# Sequence changes in a nanobody against flagellar FliJ

The target, bacterial flagellar FliJ protein: MPFAYRLEKVLKYRIQQRDDQINVVTAAMNEVARIQAEIDKKVNEVRIVQRNKRTAPHVMLESYDKYLQHLYELIQQLEEEKQKAIEILEQEKEKLKEMEKAVKVLEKHKEKARERYLEEEKRLEMKRLDEVASQKYFAKMQVKKEEELTELTEEERRLLNDGQ

The starting nanobody, numbered sequentially rather than by an antibody scheme: QVQLVESGGGLVRTGGSLRLSCAASGSTLRGKLVKWYRQAPGLQREWIATILPRDLTDYASSVEGRFTGSRENEETVYLYLNNLEPEDTAVYYCEVKLRARGPSYWGQGTQVTVSS

Backbone model:
Amino acid sequence: MPFAYRLEKVLKYRIQQRDDQINVVTAAMNEVARIQAEIDKKVNEVRIVQRNKRTAPHVMLESYDKYLQHLYELIQQLEEEKQKAIEILEQEKEKLKEMEKAVKVLEKHKEKARERYLEEEKRLEMKRLDEVASQKYFAKMQVKKEEELTELTEEERRLLNDGQ
Amino acid sequence: QVQLVESGGGLVRTGGSLRLSCAASGSTLRGKLVKWYRQAPGLQREWIATILPRDLTDYASSVEGRFTGSRENEETVYLYLNNLEPEDTAVYYCEVKLRARGPSYWGQGTQVTVSS
Repeated sequence: MPFAYRLEKVLKYRIQQRDDQINVVTAAMNEVARIQAEIDKKVNEVRIVQRNKRTAPHVMLESYDKYLQHLYELIQQLEEEKQKAIEILEQEKEKLKEMEKAVKVLEKHKEKARERYLEEEKRLEMKRLDEVASQKYFAKMQVKKEEELTELTEEERRLLNDGQ
Repeated sequence: QVQLVESGGGLVRTGGSLRLSCAASGSTLRGKLVKWYRQAPGLQREWIATILPRDLTDYASSVEGRFTGSRENEETVYLYLNNLEPEDTAVYYCEVKLRARGPSYWGQGTQVTVSS
């Protein structure tokens, strides 16, 4: 009988749950990266605006300052969003860690079950071979006994026949 | 709630240097926008520096090249005042928003006096 793991459906379910959680973690990582890219964009824009301000006409300086303050506030908002996204990512990573442990528990349980099955198969095969060896030994002894009886000398054969 | 404490002010001669600090009690300044202002007697409070997250700074033209802001740890922001002039005499304040859309927090101020 081939090996059939009793909890195979539960194992497959746990693997699917783990794989789904990997996608959730990846999406969370992508969200952090998306926010970081927005921050980098705004930081670069600040540098450009600051450089342009240095050569701007006096009448424009108030407009530059207002725009820079706006960019500074956006950067702080994005940093806050990034921190929240990182917290979410860490939470989802912890969930994945627990799911990986749950999968490993059943994988180890399955491997032990396979080992027991293989040991029982081996025990049964050794029992079968012992039975075959015993049958061969018994048959070999019968043939040898018959050969010993047929090695009578001609004189001895004659004696058995004359009797009487 | 959260309190800001400025320190490092004092009396210095023209051409001298001081290091001001802005420390938040019970909170971190990491990722927070920190602004420095000063107020001379009889004048309105004047913005002089903004220290942003990362390595960004912005300065008023009156102090650019002479003042340098930095973040040396997560609880304190510094403003280095170099080549001080008598016109720099003022009470210096820091302002922090702990959340971008939240209230501003101010310190009590630290006095800087520059003598001839």

All structures and effects of sequence changes were inferred from computational predictions, and none was measured.

## Mutant 1: p.Lys35Thr, p.Arg99Trp and p.Ala100Gly

In the mutant with p.Lys35Thr, p.Arg99Trp and p.Ala100Gly, predicted recognition of FliJ was far poorer than in the starting baseline. Binder Lys35 had hydrogen-bonded to target Gln69. In CDR3, Ala100 had rested against target Gln76 and Gln77, while Arg99 only grazed the helix. The mutant could not be placed reliably, and no single change could be blamed.

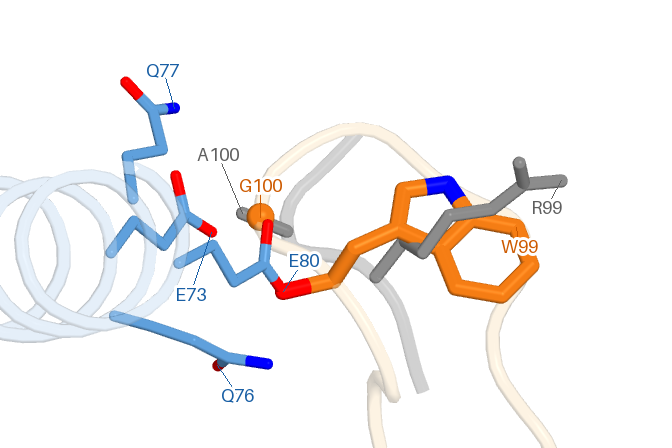
Binder p.Ala100Gly and p.Arg99Trp with target Gln76, Gln77 and Glu80; old side chains are gray, new ones orange and target residues blue. These views use one predicted model apiece and draw its polar contacts as dashes; only those that persist from model to model count as bonds in the text.

## Mutant 2: p.Leu33Phe and p.Thr57Leu

Here p.Leu33Phe with p.Thr57Leu lowered predicted binding. Leu33 in CDR1 had leaned on target Tyr72 and made a backbone hydrogen bond to Gln76, while Thr57 in CDR2 had held target Gln50 through its backbone. The new complex was too uncertain to show what became of these contacts.

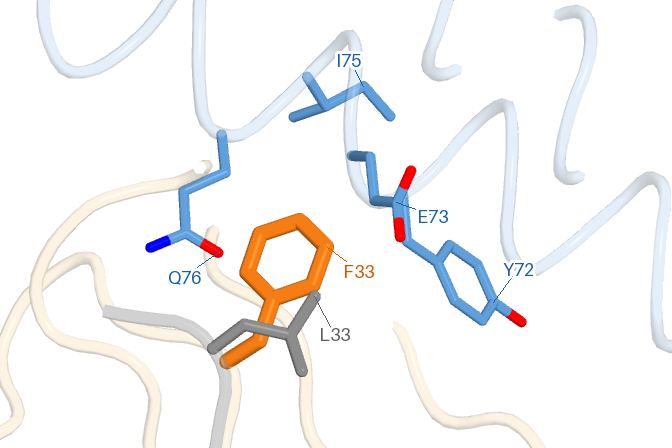
Binder p.Leu33Phe with target Tyr72, Ile75 and Gln76.

## Mutant 3: p.Leu33Phe

With p.Leu33Phe alone, the nanobody likely ranked below the baseline in predicted binding. No dependable arrangement emerged. The larger, stiffer ring may have fitted poorly beside target Tyr72, at least in this sequence background.

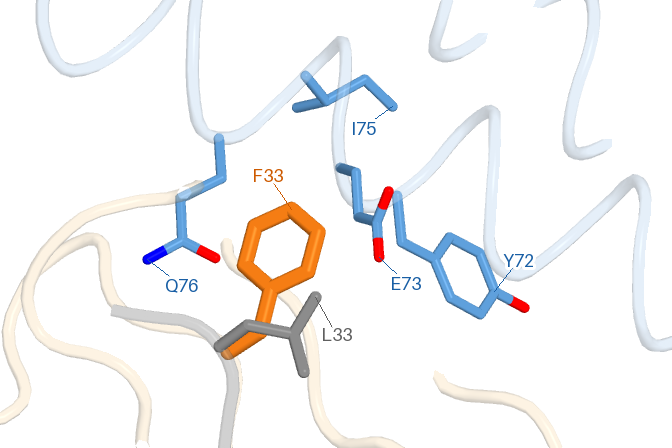
Binder p.Leu33Phe with target Tyr72, Glu73, Ile75 and Gln76.

## Mutant 4: p.Leu33Phe, p.Arg54Tyr and p.Thr57Leu

The mutant combining p.Leu33Phe, p.Arg54Tyr and p.Thr57Leu was predicted to bind better and became the baseline. Arg54 in CDR2 had hydrogen-bonded to target Gln36 and formed a salt bridge with Glu79, but lay near the like charge of Lys82. Tyr54 instead lay against target Ile39, Val43 and Glu79, hydrogen-bonding to Glu79 and, through its backbone, to Arg47.

Binder Phe33 met target Tyr72 and Gln76, and Leu57 kept the backbone bond to target Gln50. Binder Lys35, Thr50 and Ala100 lost their respective contacts with Gln69, Tyr72 and Gln77. Only p.Arg54Tyr separated this sequence from mutant 2, so it accounted for the reversal, probably because a neutral ring with a hydroxyl suited this partly hydrophobic, partly charged patch.

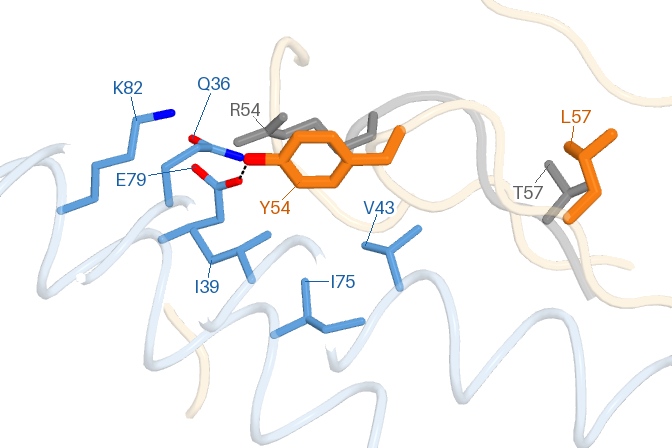
Binder p.Arg54Tyr and p.Thr57Leu with target Ile39, Val43, Glu79 and Lys82.

## Mutant 5: p.Leu52Val and p.Tyr54Glu

In the p.Leu52Val and p.Tyr54Glu mutant, modelled recognition was far poorer. Binder Leu52 had touched target Tyr72, and no trustworthy placement showed whether valine could. Glutamate at 54 removed the ring and would have brought negative charge toward target Glu79, a plausible cause that was not tested alone.

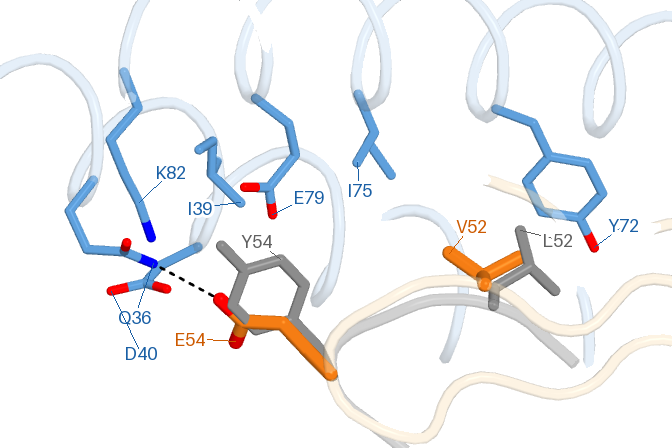
Binder p.Tyr54Glu and p.Leu52Val with target Ile39, Asp40, Tyr72 and Glu79.

## Mutant 6: p.Asp58Met and p.Ala100Gly

Here p.Asp58Met with p.Ala100Gly sharply lowered computed binding, leaving the complex ill defined. Asp58 in CDR2 had pressed against target Tyr72 and hydrogen-bonded to it, a bond methionine would replace poorly. Glycine removed the binder's methyl group beside target Gln76 and may have loosened CDR3. Either loss could have mattered.

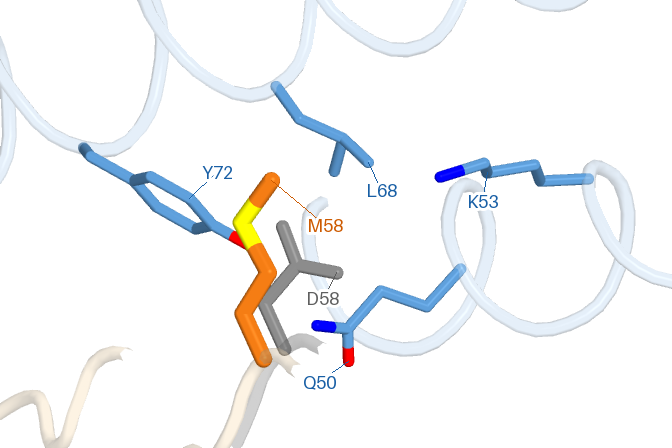
Binder p.Asp58Met with target Gln50, Lys53, Leu68 and Tyr72.

## Mutant 7: p.Phe33Leu and p.Leu56Glu

With p.Phe33Leu and p.Leu56Glu, the nanobody ranked far below the baseline in expected binding. Leu56 in CDR2 had covered target Val43, Val46 and Arg47, and burying a carboxylate against the valines would probably be costly. However, the binder also gave up its ring beside target Tyr72, and no reliable model separated these effects.

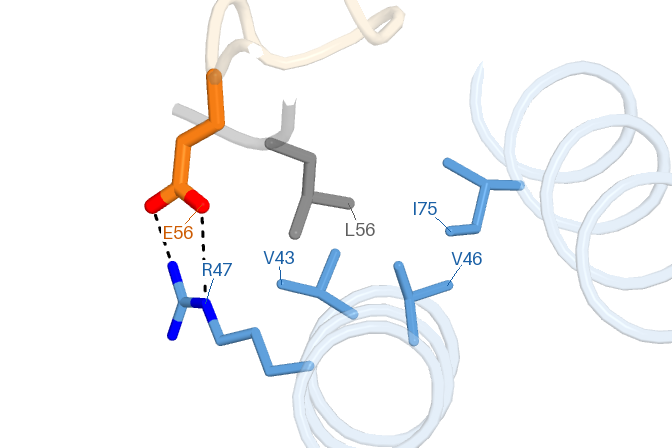
Binder p.Leu56Glu with target Val43, Val46, Arg47 and Ile75.

## Mutant 8: p.Leu52Arg

The p.Leu52Arg mutant was predicted to bind far worse. A leucine lying against target Tyr72 became a long, charged residue, and the nanobody found no convincing position. There was probably too little room or water there to accommodate arginine.

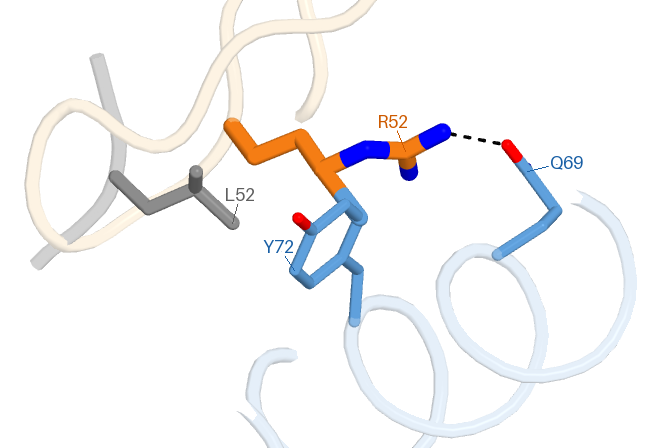
Binder p.Leu52Arg with target Gln69 and Tyr72.

## Mutant 9: p.Arg30Ser and p.Leu52Ala

In the p.Arg30Ser and p.Leu52Ala mutant, predicted recognition was better, and both changes entered the baseline. Position 30 in CDR1 made no lasting target contact with either residue. Ala52 only brushed target Tyr72, but binder Thr50 regained that ring, Lys35 recovered its bond to target Gln69, and Phe33 reached target Ile75. The smaller side chain may have let its neighbours settle closer, although a contribution from Ser30 could not be excluded.

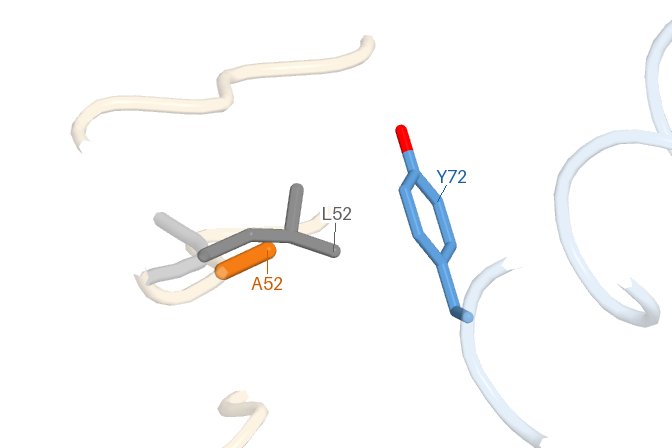
Binder p.Leu52Ala with target Tyr72.

## Mutant 10: p.Lys35Gln, p.Tyr54Asn and p.Ala100Gln

Here p.Lys35Gln, p.Tyr54Asn and p.Ala100Gln together greatly lowered predicted binding. With the new geometry unresolved, each remained a suspect. Asparagine probably could not cover target Ile39 and Val43 as tyrosine had, binder Gln35 may have missed target Gln69, and binder Gln100 may have crowded target Gln76 and Gln77.

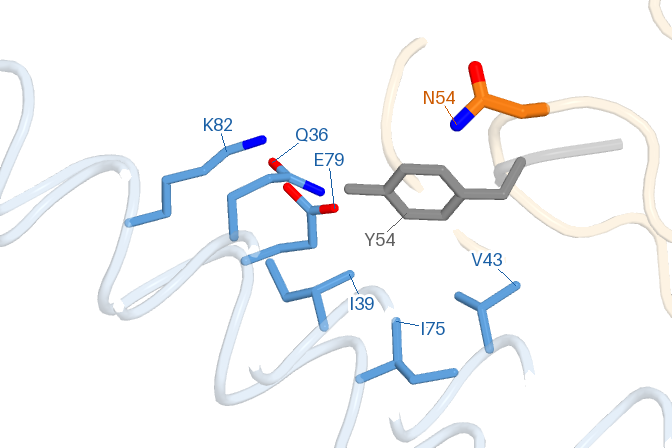
Binder p.Tyr54Asn, laid onto the earlier design's pose, with target Ile39, Val43 and Glu79.

## Mutant 11: p.Leu56Pro

With p.Leu56Pro, expected binding fell far below the baseline, and the orientation on FliJ became uncertain. Proline lacks leucine's reach toward target Val43, Val46 and Arg47. Its constrained backbone may also have distorted CDR2, where neighbouring residues had made backbone hydrogen bonds to target Arg47 and Gln50.

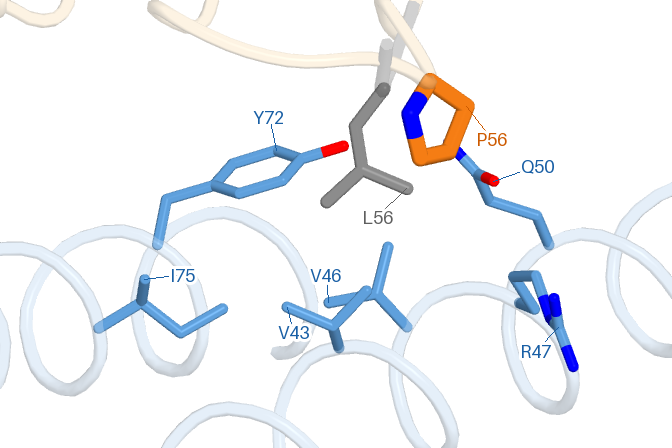
Binder p.Leu56Pro with target Val43, Val46, Arg47 and Gln50.

## Mutant 12: p.Gly31Ile

The p.Gly31Ile mutant was predicted to bind better and became the baseline. Neither residue at this CDR1 position touched FliJ consistently, so direct contact did not explain the gain. Elsewhere, binder Trp47 in the framework met target Asp65, Leu56 reached target Tyr72, and Arg99 settled against target Glu80. Replacing a flexible glycine may have steadied the loop and adjusted how the nanobody sat.

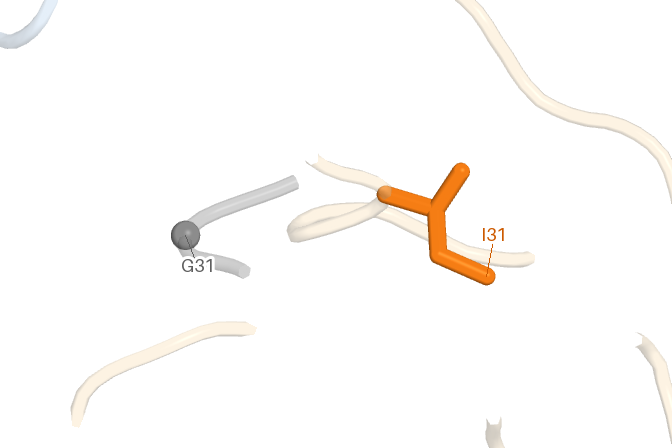
Binder p.Gly31Ile, with the old binder laid onto the new pose and no target residue close enough to draw.

## Mutant 13: p.Thr50Ile and p.Tyr54Lys

In the p.Thr50Ile and p.Tyr54Lys mutant, computed recognition was far poorer, and no credible complex emerged. Isoleucine added bulk where binder Thr50 had already touched target Tyr72. Lysine at 54 might have paired with target Glu79, but it sacrificed the ring and probably restored positive charge near target Lys82.

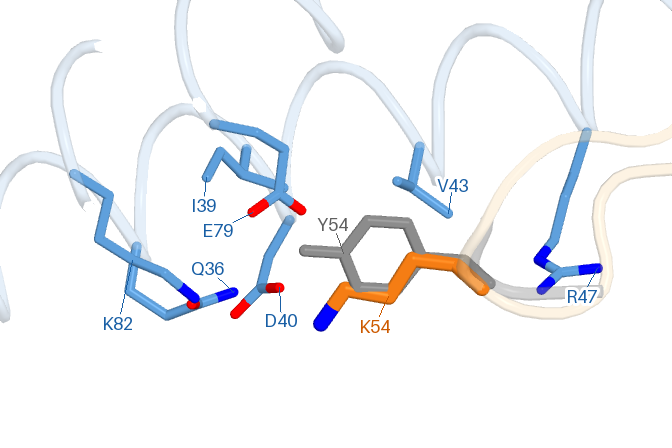
Binder p.Tyr54Lys with target Ile39, Val43, Glu79 and Lys82.

## Mutant 14: p.Phe33Tyr and p.Leu98Tyr

Here p.Phe33Tyr with p.Leu98Tyr lowered predicted binding steeply. Binder Tyr33 kept target Tyr72 but lost Ile75 and Gln76, while Tyr98 in CDR3 lacked even leucine's glancing contacts. Binder Thr50 and Asp58 no longer packed against Tyr72, and Trp47 left target Asp65.

New contacts did not compensate: binder Tyr54 met target Ile75, Ala100 met target Glu73, and binder Glu64 formed a salt bridge with target Arg54. The interface seemed to have shifted, perhaps because of the hydroxyl at 33 or the ring at 98.

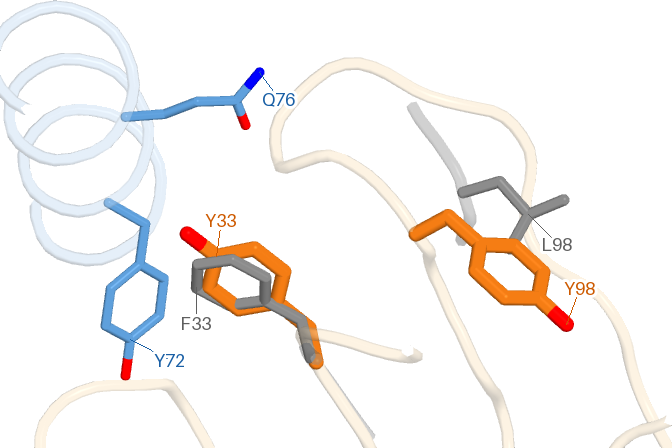
Binder p.Phe33Tyr and p.Leu98Tyr with target Tyr72 and Gln76, the old binder laid onto the new pose.

## Mutant 15: p.Tyr54Phe and p.Arg101Lys

With p.Tyr54Phe and p.Arg101Lys, the nanobody likely ranked below the baseline in modelled binding. Phe54 still covered target Ile39 and Val43 and kept the backbone bond to Arg47, but lost both packing and hydrogen bonding with Glu79. Position 101 in CDR3 only skimmed FliJ either way, so the missing hydroxyl was the likelier, though unproven, cause.

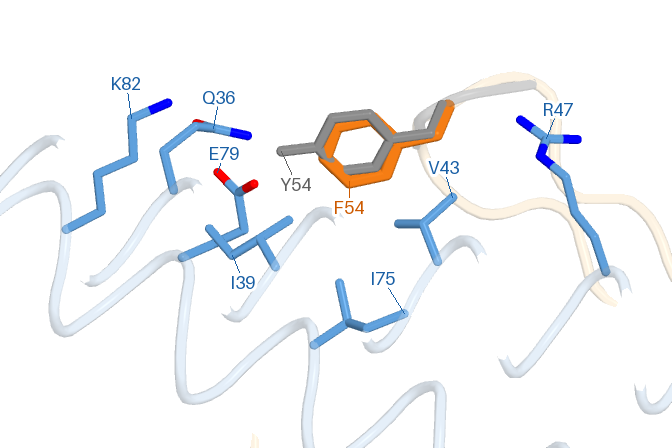
Binder p.Tyr54Phe with target Ile39, Val43, Arg47 and Glu79.

## The resulting design and FliJ's preferences

Mutant 12 was the best overall, carrying p.Arg30Ser, p.Gly31Ile, p.Leu33Phe, p.Leu52Ala, p.Arg54Tyr and p.Thr57Leu. Its predicted binding was far better than the starting nanobody's, with moderate confidence in the interface.

Its sequence: QVQLVESGGGLVRTGGSLRLSCAASGSTLSIKFVKWYRQAPGLQREWIATIAPYDLLDYASSVEGRFTGSRENEETVYLYLNNLEPEDTAVYYCEVKLRARGPSYWGQGTQVTVSS

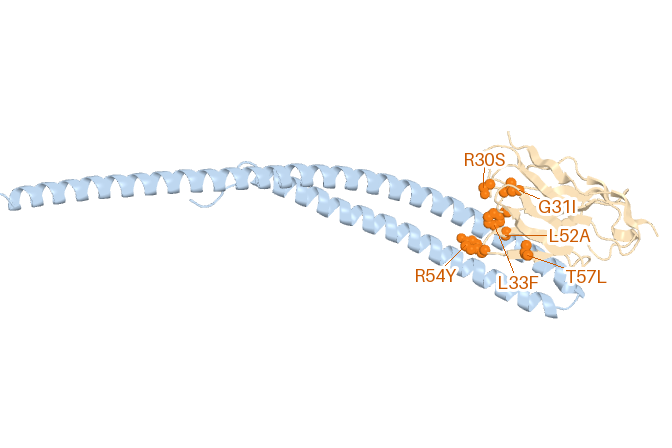
The whole final complex, with FliJ pale blue, the nanobody pale orange and side chains that differ from the start as orange spheres.

The predictions favored a CDR2 that bridged FliJ's helices, with tyrosine at 54 spanning target Ile39, Val43 and Glu79, and hydrophobic leucine at 56 covering target Val43 and Val46. Around target Tyr72 they favored compact binder residues (Thr50, Ala52 and Asp58), with Asp58 also forming a salt bridge to target Lys53. Binder Phe33 completed that cluster, but featured in improved designs only alongside Tyr54, so a change that disappoints alone can deserve another try.

Backbone hydrogen bonds tied binder Leu57, Tyr59, Lys97 and Ala100 to target Gln50, Lys53, Gln76 and Glu80, respectively, and binder Ile31 apparently helped indirectly. The predictions argued most directly against arginine at 52 and proline at 56. From combined changes only, they also discouraged charge at 54 or 56, losing the ring or hydroxyl at 54, tyrosines at 33 and 98, and replacing Lys35, Thr50, Asp58 or Ala100.